Reading the interface of a minibinder for a YraN family protein

The target is a YraN family protein from Coriobacteriia, or possibly one domain of it. Its site combines an exposed strand edge, neighboring helices and the loops around them. The binder is a minibinder of 83 residues.

Target sequence: MADDLKTGDRMARAAMTTEPMAKKIAERYLASRGYEILARDWRCGGESVDIVAKDGDVAVLVDVAAGGGELGGEFAEVEAAADRLVRAAELFCDRFDIERGACRIDCLRFRLRDRDHATIRHYIGAGGVEPAC

Starting binder sequence: QKEEIKEINGKKVIEIHFNLIKMFLRDMKQESKDPKEFEKLVKELLNLSDKEFKKLKSKKGYKEIFREYLKKVLGEEYFEKNQ

Folding the sequences together gives this model.
Amino acid sequence: MADDLKTGDRMARAAMTTEPMAKKIAERYLASRGYEILARDWRCGGESVDIVAKDGDVAVLVDVAAGGGELGGEFAEVEAAADRLVRAAELFCDRFDIERGACRIDCLRFRLRDRDHATIRHYIGAGGVEPAC
Amino acid sequence: QKEEIKEINGKKVIEIHFNLIKMFLRDMKQESKDPKEFEKLVKELLNLSDKEFKKLKSKKGYKEIFREYLKKVLGEEYFEKNQ
């Protein structure tokens, strides 16, 4: 399952992109938190997800972007981003026979403070990860 | 590395401040068995050819190499120099 996910996603995107450093930063951060990276730039049914990872037994769809300004305004942007990923999470769960309770949407927002330092905000379970039954 | 855990509207938010370049270099040193493998991991991370790496290395330390690469790849908007 995970191997097919990584292989298929990489091949589907081979012509488009060099993986941007922002996503590499996100992957190293997630790995440092104990997550396993399953896929990069996953696409299904017109939807796109920057990183698919695993946090223990939970699949995590991760949206990666540069941080905005104040925390409050960034949170509103994060909620909107998470809402856009709800359909992707549904497709992911259906594709891989994953229960909705075992799938989550996270957002990573980062900002470089100077040449060497960064701030990362990890919004765990951002927005409608578990749609109402 | 400084970690702060916040909660906003019932959602958990982890905020971390860290030295990005130091983190990358440390991780690759831990993954490598010797200086040769370390250089290989650096070149792979930065997508550098042997020629490009040698040219940069002859004039700069690893920190400066990472700074220049990050500036190029992420764009100057990600490199705010307030200090």

At the start, the binder's second strand pairs with the target strand running from Ala118 to Ile124, while its first and fourth helices rest near target Met21, Ile25 and Arg28. All structures and effects on binding here are computed from a model of the interface, and none is measured. Each variant is built on the best design so far and compared with it, and substitutions always refer to the binder.

What happens with I8K in the first strand and K60Y in a loop?

Prediction: Binding is improved, and both substitutions are carried forward. Binder Ile8 lies against target Leu71 and Phe75, whereas lysine keeps only Phe75. Position 60 has no lasting contact before or after. Elsewhere, binder Glu77 and Tyr78 pick up target Ala66 and Ala22, respectively, but neither substitution can be credited alone.

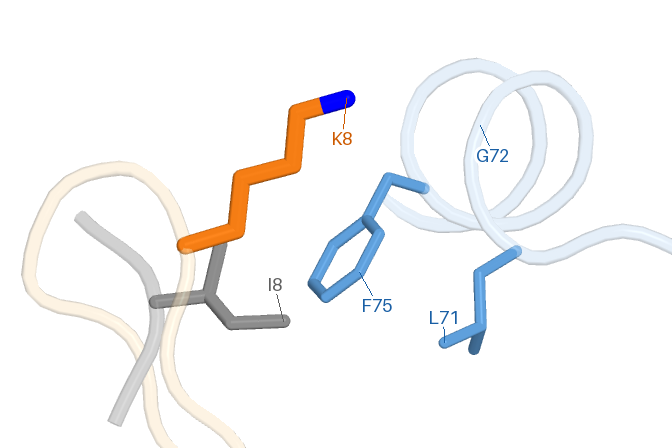
Position 8 in I8K, with the old side chain gray, the new one orange and target residues, including Leu71 and Phe75, blue. Only one of the repeated predictions is pictured each time, with dashes for its possible hydrogen bonds; the text follows the consensus of the predictions, so the two can differ.

How does the binder respond to I14V in the second strand, with I21A and M28Q in the first helix?

Prediction: The variant ranks far worse, and the model cannot place it reliably. Binder Ile14 pairs its backbone with target His122 and touches Ile124, binder Ile21 meets target Asp116, and binder Met28 only grazes target Arg28. Shortening both isoleucines may remove useful packing.

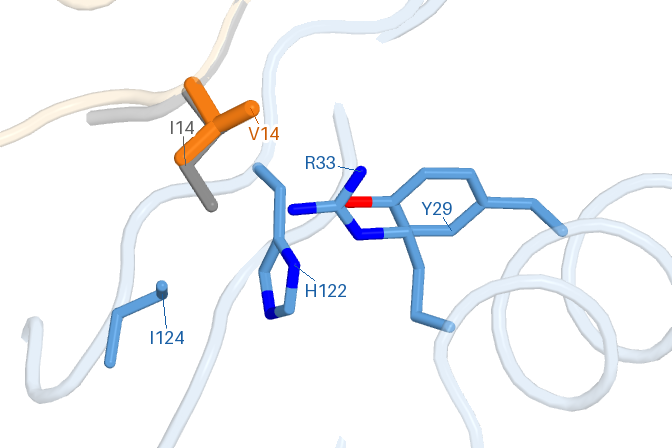
I14V beside target Tyr29, Arg33, His122 and Ile124.

What follows from E77R and Y78F, neighbors in the last loop?

Prediction: Binding is greatly reduced, with no dependable pose. Binder Glu77 touches target Ala66, and binder Tyr78 nestles among target Ala22, Ala65, Ala66 and Phe110. Phenylalanine keeps the ring but drops the hydroxyl, while arginine reverses the charge next door. Either could be responsible.

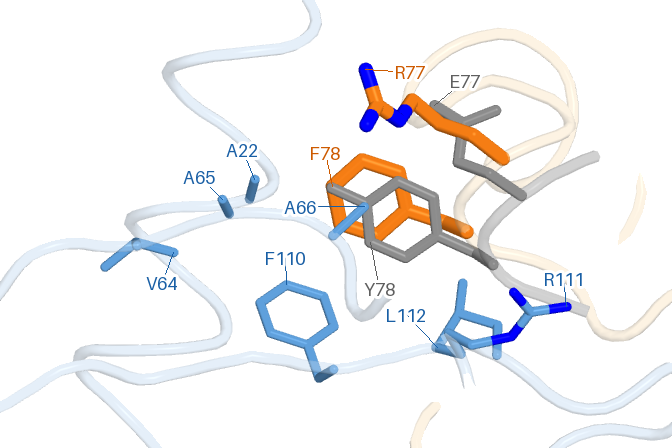
Y78F and E77R near target Ala22, Ala65, Ala66 and Phe110.

And if R67A in the fourth helix accompanies Y78L?

Prediction: This ranks far worse, and the binder's position becomes uncertain. Binder Arg67 hydrogen-bonds to the backbone of target Asp114 and Arg115, which an alanine side chain cannot do. Leucine lacks both the ring and the hydroxyl of binder Tyr78. Both variants that replace this tyrosine fare badly, suggesting that it matters, though each has a second substitution.

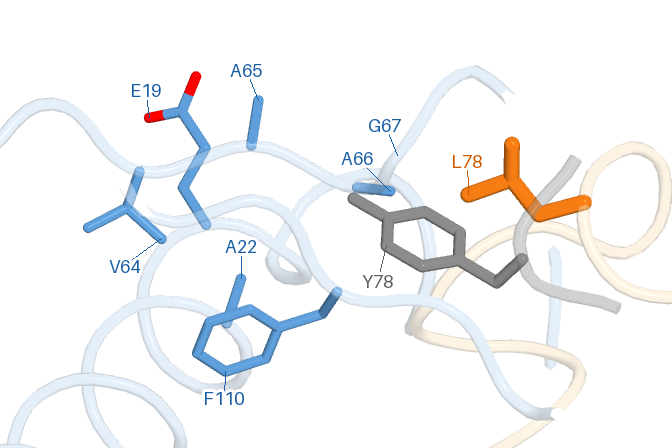
Y78L among target Ala22, Ala65, Ala66 and Phe110.

What do L45K in the second helix and E80R in the last loop do?

Prediction: Binding is sharply reduced, and no trustworthy complex emerges. Binder Leu45 rests on target Met21 and Lys24, and binder Glu80 lies against target Arg111 and Arg113. Both substitutions put positive charge where the target already has it, so repulsion is a plausible cause.

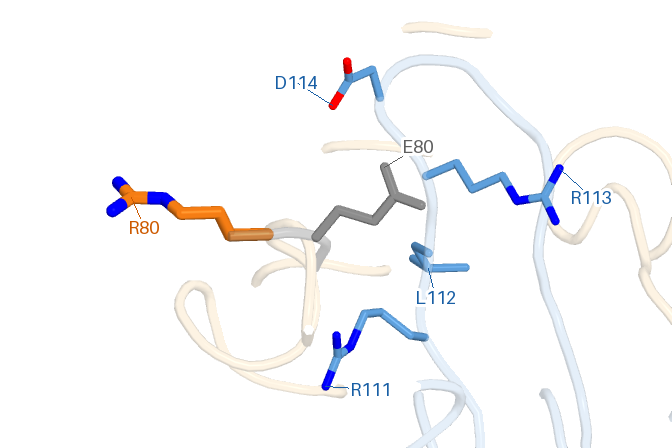
E80R, overlaid on the earlier design's pose, near target Arg111 and Arg113.

What is the effect of E44M alone, in the second helix?

Prediction: The variant ranks worse. Binder Glu44 only brushes target Lys24, and methionine only brushes target Arg10. Next door, binder Leu45 loses target Met21 and Lys24. The acid may help position this helix near the target lysine.

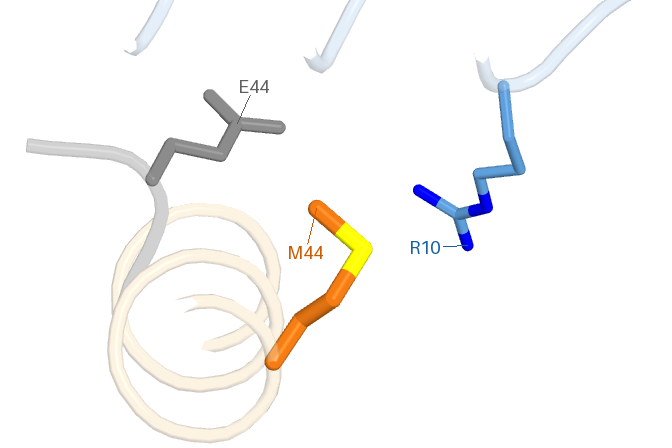
E44M near target Arg10, with the old binder overlaid on the new pose.

How do I21H in the first helix and L70V in the fourth fare?

Prediction: Binding is much reduced, leaving the pose unresolved. Binder Ile21 touches target Asp116, and binder Leu70 bridges target Met21 and Leu112. Valine is shorter and less suited to a helix, so it may fail to span that hydrophobic patch. The more polar histidine could also contribute.

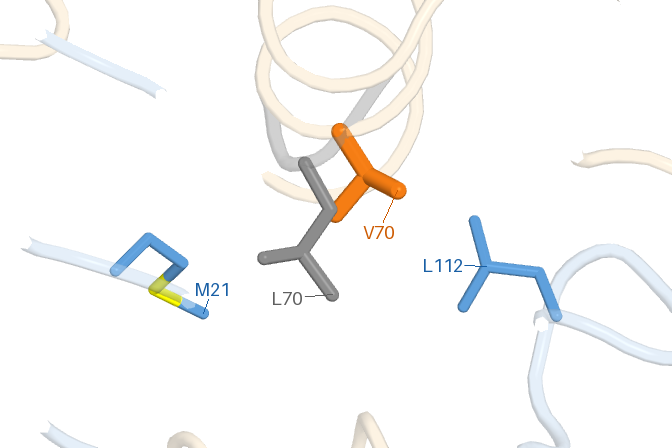
L70V beside target Met21 and Leu112.

What does R67Q do by itself in the fourth helix?

Prediction: Binding is improved, and the substitution is kept. Glutamine gives up the arginine's hydrogen bonds to the target backbone but still lies against target Arg115. Removing a positive charge beside that arginine probably outweighs the loss. Binder Phe24 also gains target Met21, and binder Leu74 gains target Phe110.

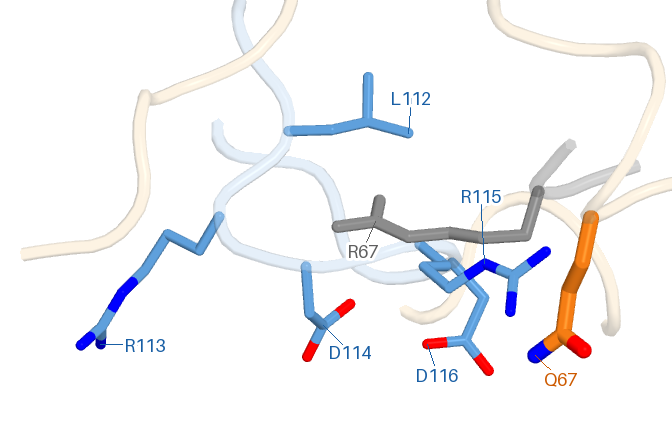
R67Q beside target Asp114, Arg115 and Asp116.

What comes of combining K2I and K8I in the first strand with Q67Y?

Prediction: The variant ranks worse. Binder position 2 stays clear of the target, Ile8 regains target Leu71 alongside Phe75, and Tyr67 keeps the contact with target Arg115. These contacts do not explain the decline.

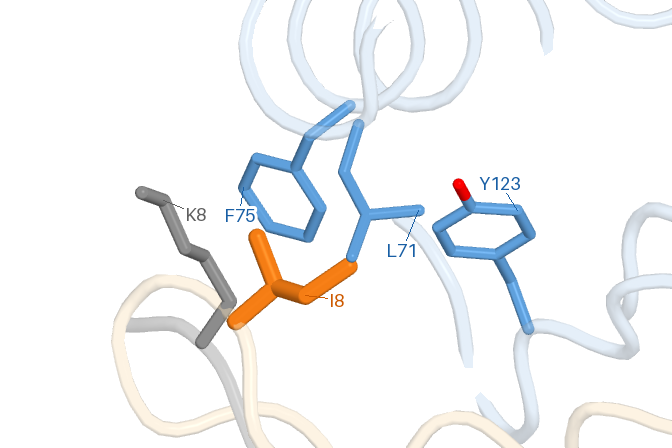
K8I near target Leu71, Phe75 and Tyr123.

What if K8I and Q67Y come with F24M in the first helix?

Prediction: This ranks better, and all three substitutions are carried forward. Binder Ile8 touches target Phe75, and Tyr67 lies on target Arg115, a common pairing of ring and arginine. Binder Phe24 contacts target Met21, Ile25 and Arg28, yet methionine holds none of them. Meanwhile, binder Ile21 gains a backbone hydrogen bond with target Asp116.

The flexible methionine may let the helix settle differently. However, this variant differs from the previous one at both positions 2 and 24, so F24M is not isolated.

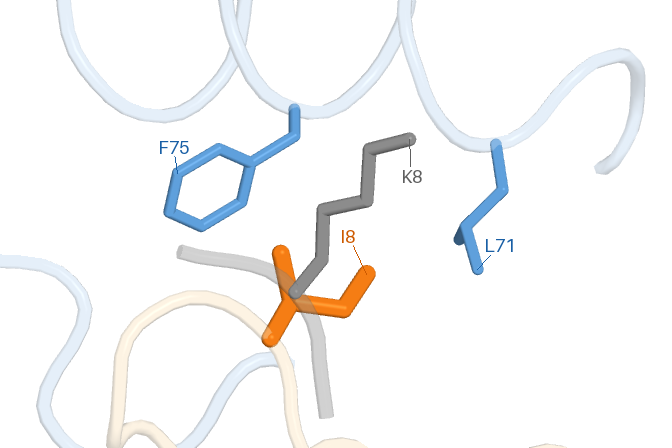
K8I beside target Leu71 and Phe75.

How does the design take K2I and I5V in the first strand, plus E68W in the fourth helix?

Prediction: Binding is reduced. Neither strand position engages the target, before or after. Binder Glu68 touches target Ala2, and the bulky tryptophan finds no stable partner in its place.

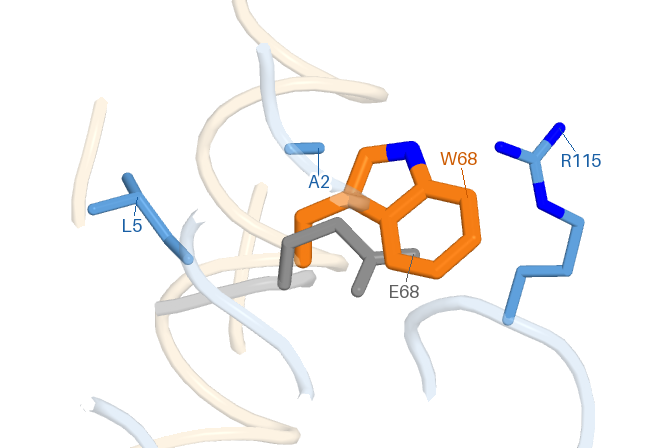
E68W near target Ala2, Leu5 and Arg115.

What about Y67F, E68Q and L70M, all in the fourth helix?

Prediction: The combination ranks worse. Binder Phe67 still meets target Arg115, but Gln68 leaves target Ala2 and only skims Arg115. Where binder Leu70 sits against target Met21, methionine makes just glancing contact with Met21, Ile25 and Leu112. Looser packing along this helix may be the cost.

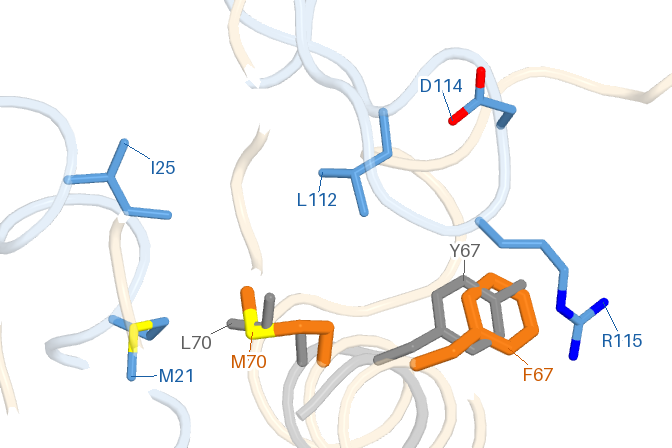
L70M and Y67F near target Met21, Ile25, Leu112 and Arg115.

What results from L74Q in the fourth helix and E77I in the loop beyond?

Prediction: Binding is strongly reduced, and the binder shifts on the target. Binder Leu74 fits among target Met21, Ala22, Ile25 and Leu112, whereas glutamine retains only Leu112. Isoleucine at 77 loses target Ala66. A polar amide probably suits the hydrophobic patch poorly, though the substitutions are not tested apart.

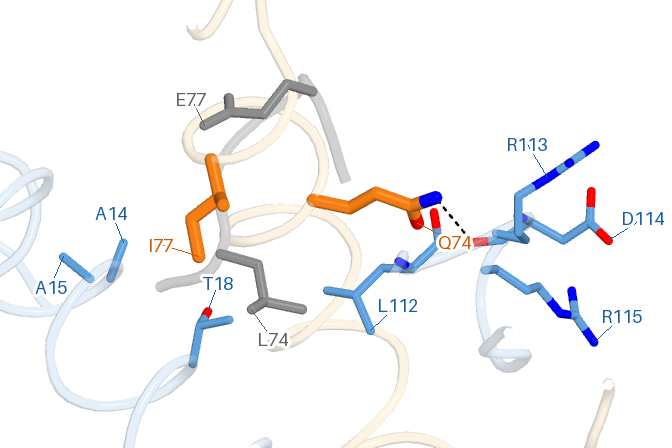
L74Q and E77I near target Thr18, Leu112 and Arg115, with the old binder overlaid on the new pose.

What does E52G do in the third helix?

Prediction: It ranks far worse. Neither residue has a persistent target contact, although binder Leu74 loses target Ile25 elsewhere. Glycine tends to weaken helices, so the effect may pass through the binder's own fold.

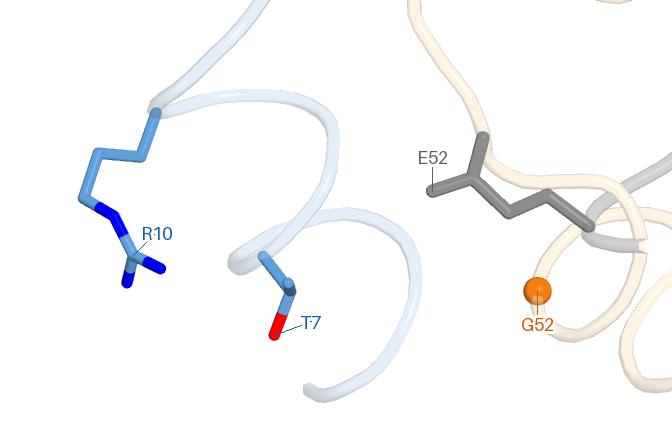
E52G with target Thr7 and Arg10.

How does E68W behave on its own?

Prediction: Binding is greatly reduced. Position 68 again loses target Ala2, and farther along the helix, binder Val73 loses target Met21 while binder Leu74 loses target Ala22 and Ile25. Tryptophan may unseat this helix. The contacts leave unclear why the decline is milder when K2I and I5V are present.

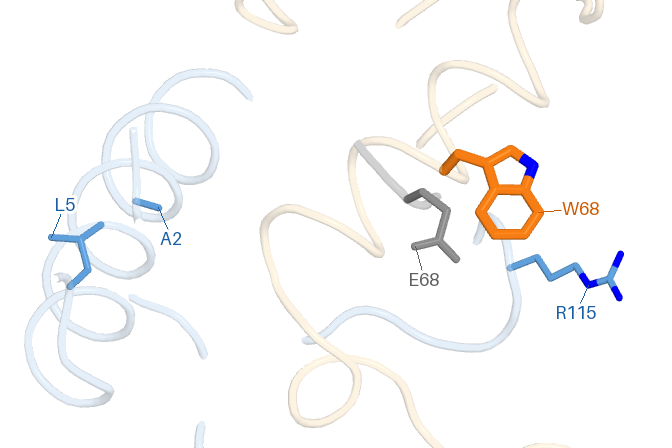
E68W with target Ala2, Leu5 and Arg115.

What happens when L20W in the first helix joins Y67I?

Prediction: The variant ranks far worse and adopts a shifted pose. Tryptophan keeps the contacts of binder Leu20 with target Ile25, Leu112 and Asp116, and adds Met21, His117 and Ala118. Binder Ile67 still touches target Arg115. However, binder Val73 and Leu74 both lose target Met21, so the large ring may gain its contacts by displacing the fourth helix.

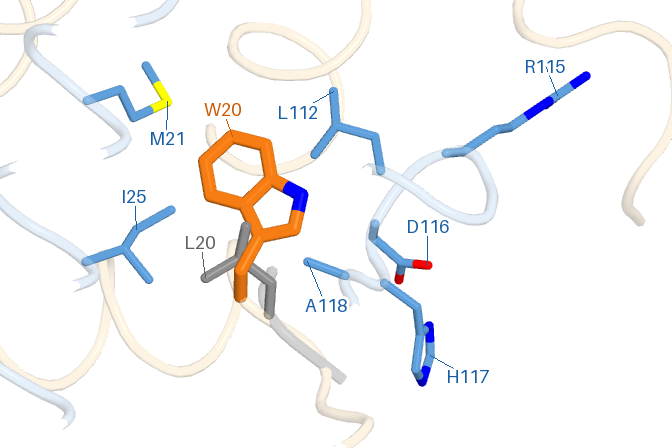
L20W among target Met21, Ile25, Leu112 and Ala118.

Where do I21K, L74I and E80K together lead?

Prediction: Binding is much reduced, and the model settles on no reliable arrangement. Binder Ile21 adjoins target Asp116, Leu74 fills the patch around target Ile25, and Glu80 touches target Arg113. Isoleucine branches closer to the backbone than leucine and may fit that patch poorly, while Lys80 may be repelled by the arginine. The three effects cannot be separated.

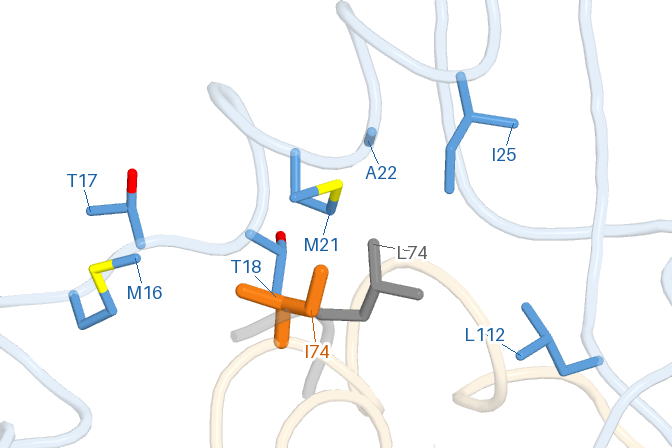
L74I, overlaid on the earlier design's pose, near target Met21, Ala22, Ile25 and Leu112.

What is the result of K12E in the second strand, L41I in the second helix and E80K?

Prediction: This ranks far worse. Binder position 12 loses its packing and backbone hydrogen bond with target Ile124, and position 41 remains out of contact. Binder Lys80 loses the glutamate's backbone bond with target Leu112 and its contact with Arg113, barely reaching Arg111. Backbone pairing thus seems to loosen at two separate places.

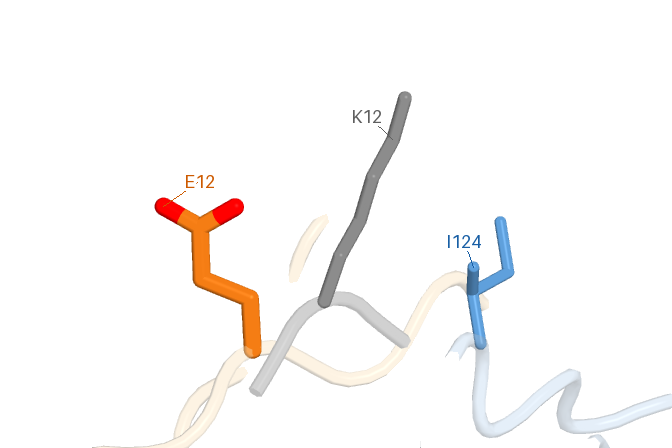
K12E beside target Ile124.

The best design overall is the one produced by K8I, F24M and Q67Y. It ranks far better than the start, and its modelled interface is confident. Since position 8 returns to isoleucine, its net substitutions are F24M, K60Y and R67Y, with binder Tyr60 now touching target Met1.

Final binder sequence: QKEEIKEINGKKVIEIHFNLIKMMLRDMKQESKDPKEFEKLVKELLNLSDKEFKKLKSKYGYKEIFYEYLKKVLGEEYFEKNQ

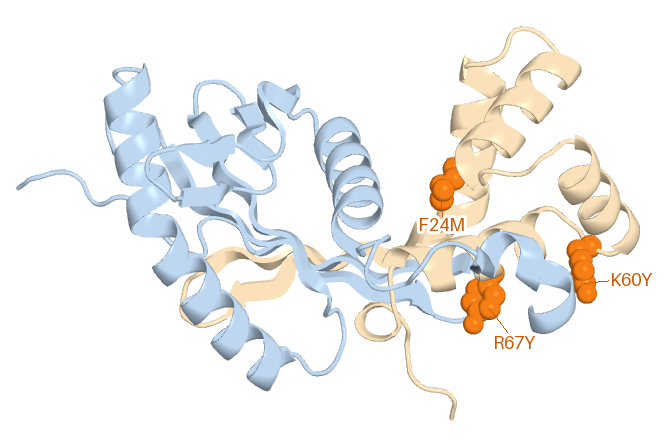
The whole final complex, with the target pale blue, the binder pale orange and side chains that differ from the start as orange spheres.

The predictions favor a binder whose strand, from Lys12 to Phe18, pairs with the target edge from Ile124 to Ala118, with hydrophobic side chains at binder positions 14, 16 and 18 and Glu15 facing target Arg121. They favor leucines at binder positions 20, 70 and 74 over the patch formed by target Met21, Ala22, Ile25 and Leu112, with isoleucine kept at 21. In the last loop, they favor Tyr78, which packs near target Phe110 and hydrogen-bonds to the backbone of target Ala66. Much of this rests on variants with several substitutions, so individual preferences are tentative.

Along the target's arginine-rich stretch from Arg111 to Arg115, the predictions favor glutamine or tyrosine at binder position 67 and glutamate at 80. They also favor keeping binder Glu44, Glu52 and Glu68, each supported by a single substitution. They weigh against positive charge facing those arginines, tryptophan at binder position 20 or 68, a polar residue at 74, and glycine in the third helix, even away from the interface.